# Shaping a minibinder against a sulfate adenylyltransferase G domain

The target is the tr-type G domain of sulfate adenylyltransferase subunit 1 from Erwinia tasmaniensis: KSLLRFLTCGSVDDGKSTLIGRLLHDTRQIYEDQLSSLHNDSKRHGTQGEKLDLALLVDGLQAEREQGITIDVAYRYFSTEKRKFIIADTPGHEQYTRNMATGASTCDLAILLIDARKGVLDQTRRHSFISTLLGIKHLVVAINKMDLVDYSQATFEQIKQDYLDFATQLPGNLDIRFVPLSALEGENVAAPSGHMGWYSGPTLLDVLETVEVQRVV

The starting design is a 78-residue minibinder: GDDDDDDDEETRRRKARLRRRIRRLARRYLARKAANGDDDYDEEGDEILDAILDLLYDLFRNADEAKRYLEKVLEEAR

The two are predicted to dock like this:
Amino acid sequence: KSLLRFLTCGSVDDGKSTLIGRLLHDTRQIYEDQLSSLHNDSKRHGTQGEKLDLALLVDGLQAEREQGITIDVAYRYFSTEKRKFIIADTPGHEQYTRNMATGASTCDLAILLIDARKGVLDQTRRHSFISTLLGIKHLVVAINKMDLVDYSQATFEQIKQDYLDFATQLPGNLDIRFVPLSALEGENVAAPSGHMGWYSGPTLLDVLETVEVQRVV
Amino acid sequence: GDDDDDDDEETRRRKARLRRRIRRLARRYLARKAANGDDDYDEEGDEILDAILDLLYDLFRNADEAKRYLEKVLEEAR
């Protein structure tokens, strides 16, 4: 299996932890007893007793739950039949520091998370610029919380256009892809959406599994 | 280019201020790295790095130019 190292740029308010939790849940890397444990914890600690608390999943999963799967909070790992993944965390700047010292990126792809209600923010532009400055060639603009804008195609297309207008400041050889999704509802993360028929592109997981990256030796 | 004859004096002064700030921060950043070592967590060093990256975002319209400039500034500051 090939390996993809990716980072996710965005805040908790943009759904970063929920997206990571959805990916881990929907890729079937969670054993049945772990799901049962998280369901019971949601009844005690969470406010979503009927839905799996995906943010709690990310916080609660440790290496100690792995038989054949290792999930490390600092260096999140998961795999599918097609690919292995390492999820890098951008807080703490250790990744930037090593890249600055060596001039080489350690990540292949950046997921740039946008809340569909807010659109392209200056923080979005800053993270995009910095990621490309560090050598990342593949960007996925994940337009999240589409459920909160009634899965509007017009909202998606406006945000896409706003980002493309900004992207003229980025290198011209970038691979930029746009995925409208709902991490909370699981739309276009691992499975195609039933609510966004106007979108004919891949799910987020499809992109992650199929993107061709060149490794820097 | 974007800093040629078409730039007015205020724009040229702003860009010069930004370049001076980046150079000063780069020297501070490298001084901290020399004192603390590469392996140590350094919150103040990370804040200096963030400030440099934000100023590069403000100064350059092109990420490739920003990268070349940063490499030059870090080399000069060594």

The site is a largely helical surface formed by target residues in three stretches, P91 to M100, D122 to L134 and Q169 to P171. The starting design, our first lead, cannot be placed reliably on the target. No binder here has been made or tested; all structures and outcomes are computed.

## The binder's second and third helices

The interaction made by the D54W variant is predicted to lose strength against the starting design. This replacement trades a small acid on helix 2 for a bulky aromatic ring. Neither version docks convincingly, so contacts cannot explain the loss, and D54 stays.

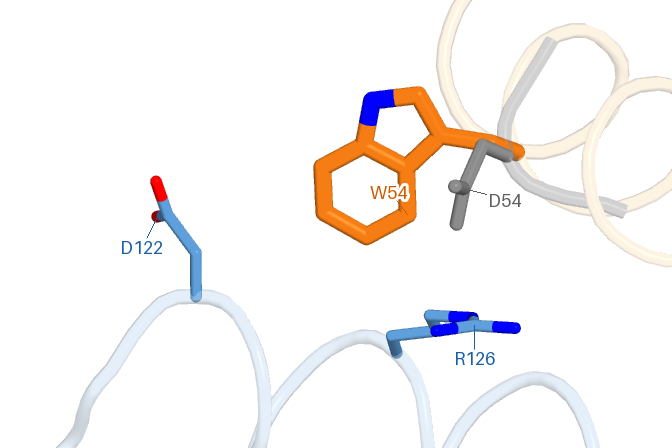
D54W near target D122 and R126, with the old side chain gray, the new one orange and target residues blue. Only one of the repeated predictions is pictured each time, with dashes for its possible hydrogen bonds; only those that persist from model to model count as bonds in the text.

D50N may leave the binder about as potent as the current lead, by prediction. The neutral amide comes with a defined pose, hydrogen bonding to target H93 and T97 and resting against H93. Plausible contacts alone do not make a better design, and the replacement is not kept.

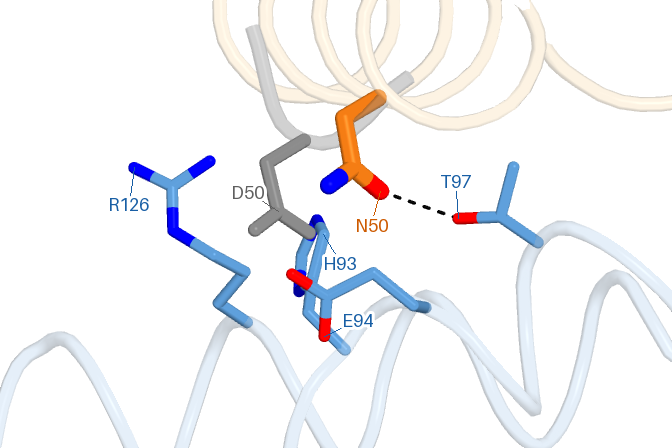
D50N with target H93, E94, T97 and R126.

Predicted affinity for the Y57D variant goes down. Helix 2 gives up a large aromatic surface for a short, charged group. That surface may matter, but with both poses uncertain this is only an inference. Y57 stays.

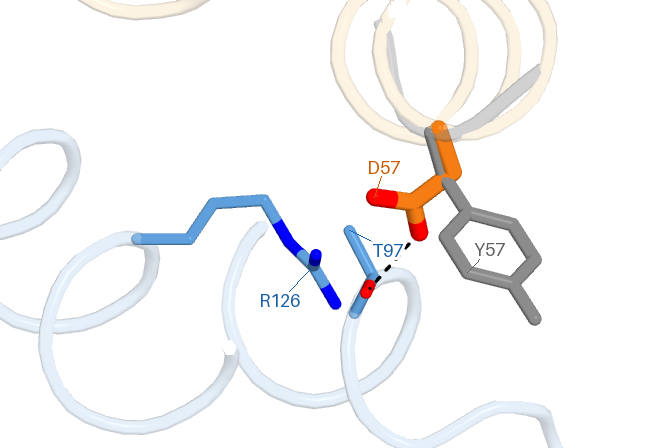
Y57D with target T97 and R126, the old binder superimposed on the new pose.

Consider K67L. It is expected to hurt binding. A flexible, positive side chain on helix 3 becomes hydrophobic, but there is no trustworthy pose to show why this costs anything. The lead keeps K67.

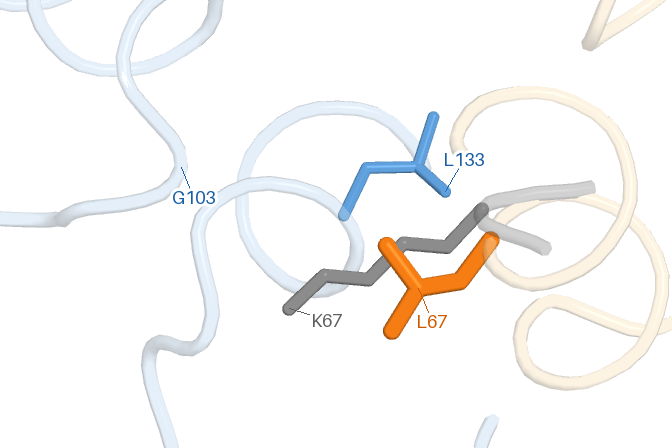
K67L with target G103 and L133.

The modelled interaction of the G45A variant gains strength, making it the current lead. The binder now settles into a defined pose, although A45 makes no consistent contact with the target. Alanine favors a helix more than glycine does, so the benefit may come from steadying helix 2.

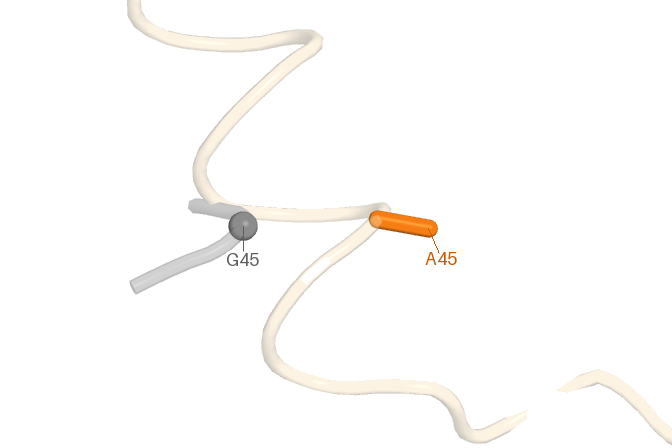
G45A, with no target residue near enough to draw.

## Aromatic and acidic side chains along helix 2

Y57F is predicted to render the binder less potent than the current lead. In the lead, Y57 lies against target R125, R126 and F129 and hydrogen bonds to target D122. Phenylalanine keeps the ring but lacks the hydroxyl, and the pose becomes uncertain again. The hydroxyl probably helps anchor the ring, and tyrosine stays.

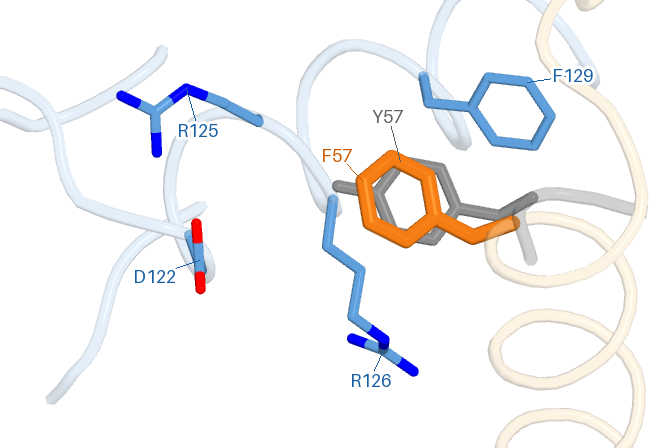
Y57F with target D122, R125, R126 and F129.

Predicted affinity for the D46N variant stays about the same. Binder D46 touches target H93, whereas N46 touches target E94. Elsewhere, binder Y41 gains a hydrogen bond to target R65 and contact with R65 and Q95, while binder Y57 loses its hold on D122, R125 and R126. These changes may cancel, and the lead is unchanged.

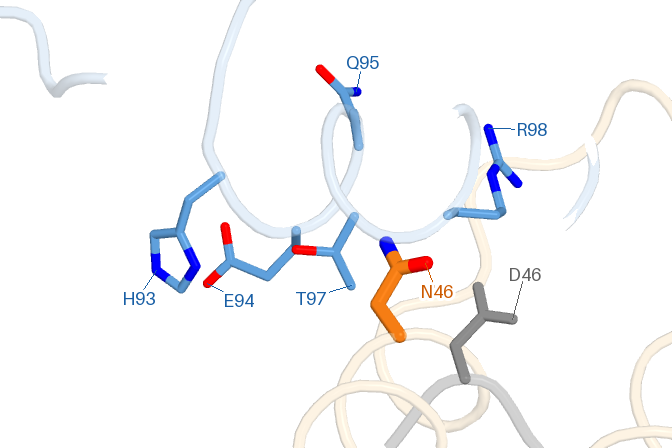
D46N with target H93, E94, Q95, T97 and R98.

The next round tries E47Q. It makes no appreciable difference to computed binding. Neither the acid nor the amide engages the target steadily, which may explain why the charge matters little. Binder D38, K67 and L70 pick up contacts with target A101, L133 and M100, respectively, while binder A63 leaves target P171. E47 stays.

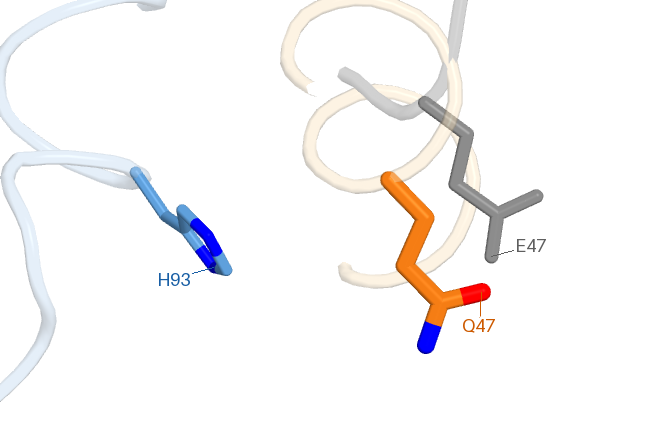
E47Q with target H93.

## Helix 3 beside target F129 and P171

The interaction made by the A63V variant gains a great deal of predicted strength over the current lead. Binder A63 reaches target F129 and P171. V63 keeps both, adds L133 and L170, and forms a backbone-to-backbone hydrogen bond with target Q169. Valine's two extra methyl groups appear to fill this hydrophobic patch better, perhaps also seating the backbone for that bond. G45A+A63V becomes the current lead.

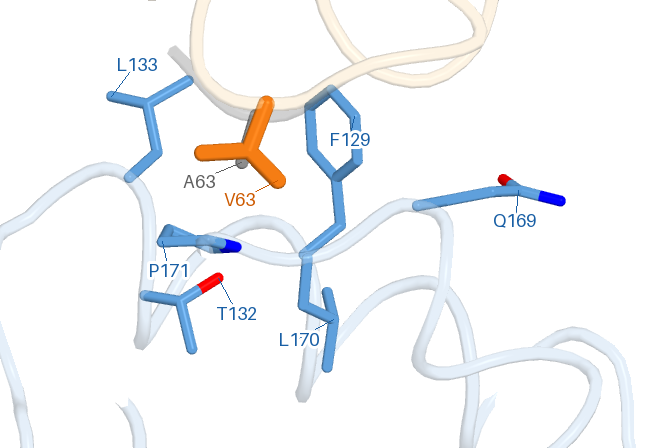
A63V with target F129, T132, L133, Q169, L170 and P171.

## Where helix 2 meets the target's helices

D46V is expected to make the binder less potent. In the current lead, D46 lies against target R98; V46 touches E94 and T97 as well. Binder Y29 and K33 gain hydrogen bonds to the backbone of target A101, but binder D58 loses its salt bridge with target R126. That loss may outweigh the added contacts, and valine may suit these polar neighbors less than aspartate or asparagine does. D46 stays.

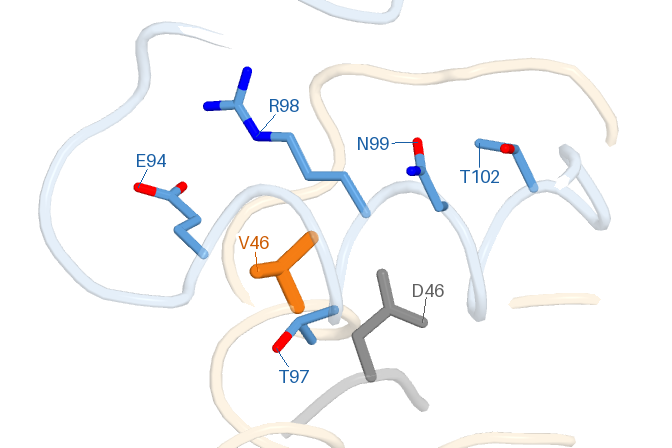
D46V with target E94, T97, R98, N99 and T102.

Predicted affinity for the L49F variant goes up. Binder L49 touches target A101, but with F49 the pose shifts and the ring settles against target G92, H93 and Y96. Binder Y29 and D46 both gain hydrogen bonds to H93. The benefit may come from the aromatic packing, the new polar contacts or both. G45A+L49F+A63V is now the current lead.

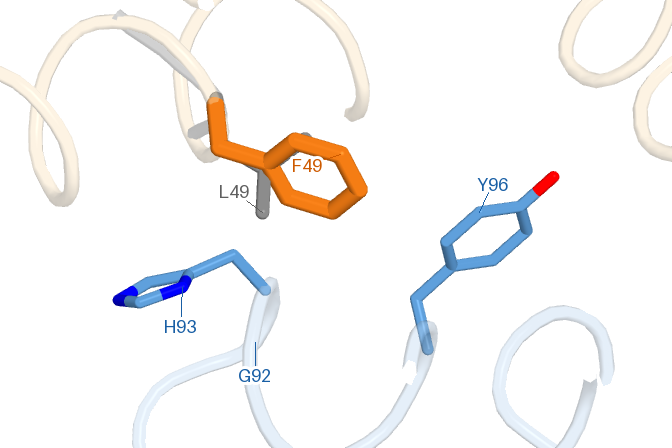
L49F with target G92, H93 and Y96, the old binder superimposed on the new pose.

Now take Y57W. It hurts modelled binding. Tryptophan still lies against target R125, R126 and F129, but loses tyrosine's hydrogen bond and packing with D122. Although binder V63 gains target T132, binder D46 loses its hydrogen bond to H93, L53 its contact with L134, and D54 its backbone hydrogen bond to R126. Together with Y57D and Y57F, this suggests that the position calls for both a ring and a well-placed hydroxyl. Y57 stays.

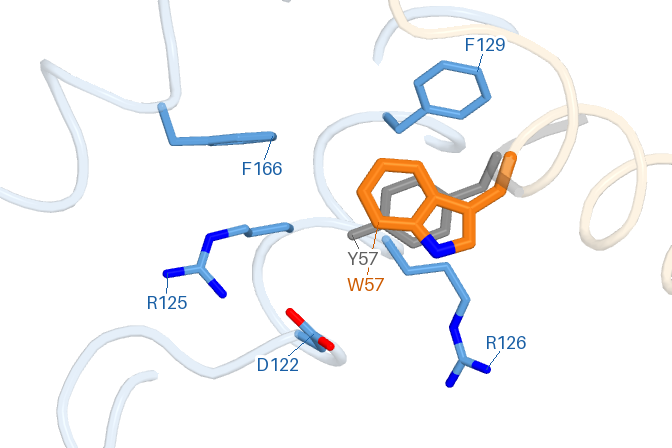
Y57W with target D122, R125, R126, F129 and F166.

The interaction made by the F49Q variant is predicted to keep roughly the strength of the current lead. The pose shifts, and Q49 exchanges target G92, H93 and Y96 for R98 and M100, hydrogen bonding to the M100 backbone. Binder Y29 and D46 lose their bonds to H93, while Y29 finds target M100 and A101 and binder Y41 finds target E94. A ring is apparently not essential, since a different set of contacts serves about as well. The lead keeps F49.

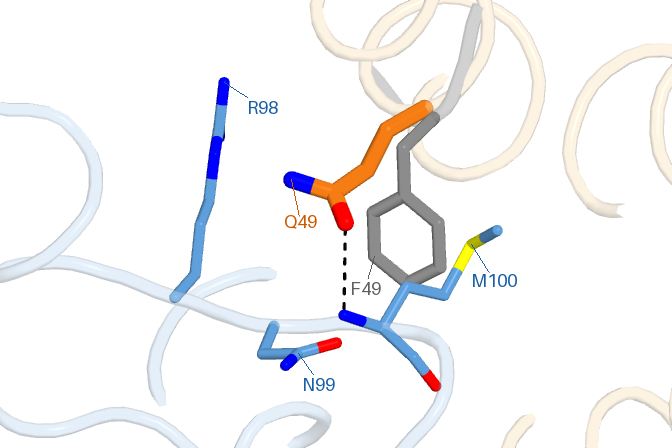
F49Q with target R98, N99 and M100, the old binder superimposed on the new pose.

## Helix 3 beside target Y96

L74M is expected to leave the binder about equally potent. Binder L74 rests on target Y96, which the more flexible methionine only grazes, and binder D54 loses its backbone hydrogen bond to target R126. Close packing at position 74 seems to matter little, and the replacement is not carried forward.

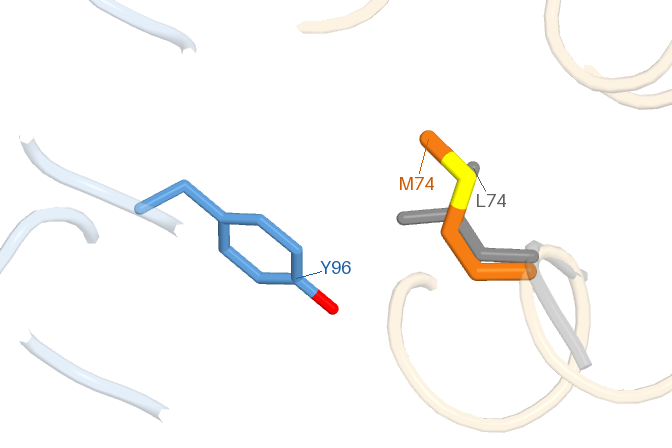
L74M with target Y96.

Predicted affinity for the L70Y variant falls. Binder L70 sits against target Y96, whereas Y70 meets target M100 in a shifted pose. Binder Y29 and F49 also move onto M100, and the hydrogen bonds from Y29 and D46 to target H93 disappear. F49Q tolerates a similar rearrangement, so the cost may lie in how the larger, more polar tyrosine itself fits. L70 stays.

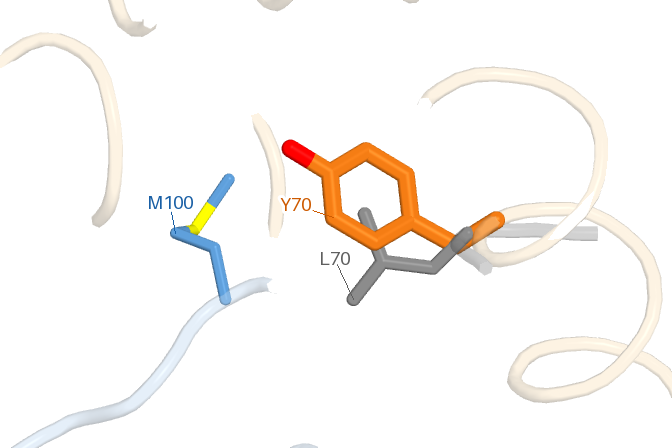
L70Y with target M100, the old binder superimposed on the new pose.

## The whole interface

The best design is G45A+L49F+A63V, with a confidently modelled interface and far better predicted binding than the start: GDDDDDDDEETRRRKARLRRRIRRLARRYLARKAANGDDDYDEEADEIFDAILDLLYDLFRNVDEAKRYLEKVLEEAR

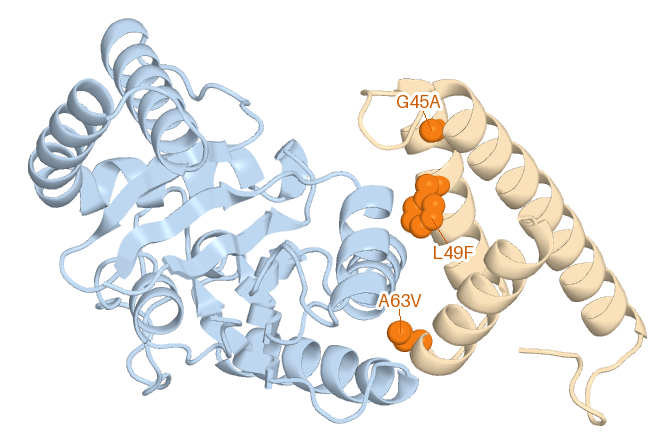
The final complex, with the target pale blue, the binder pale orange and side chains that differ from the start as orange spheres.

The predictions favor a binder that covers the target's hydrophobic patch around F129. Valine at binder position 63 brings the largest gain, fitting against target F129, L133, L170 and P171. Binder A66 on F129 and L53 on I130 and L134 extend that packing, though neither is varied here. Beside the patch, binder position 57 favors tyrosine, with its ring against target R125, R126 and F129 and its hydroxyl toward D122. The binder acids D54 and D58 form salt bridges with target R126.

Around target H93 and Y96, the predictions favor phenylalanine over leucine at binder position 49, with glutamine a comparable option in another pose. They also favor a small polar side chain at binder position 46 and leucine over tyrosine at 70. Binder Y29 hydrogen bonds to target H93, and binder K67 to target N99. Away from direct contact, alanine is preferred to glycine at binder position 45, probably for helix stability, while positions 47 and 74 tolerate the conservative replacements tried.

The changes to avoid, on these predictions, are swapping binder Y57 for another ring or an acid, putting bulky aromatics at 54 or 70, and making 46 or 67 hydrophobic.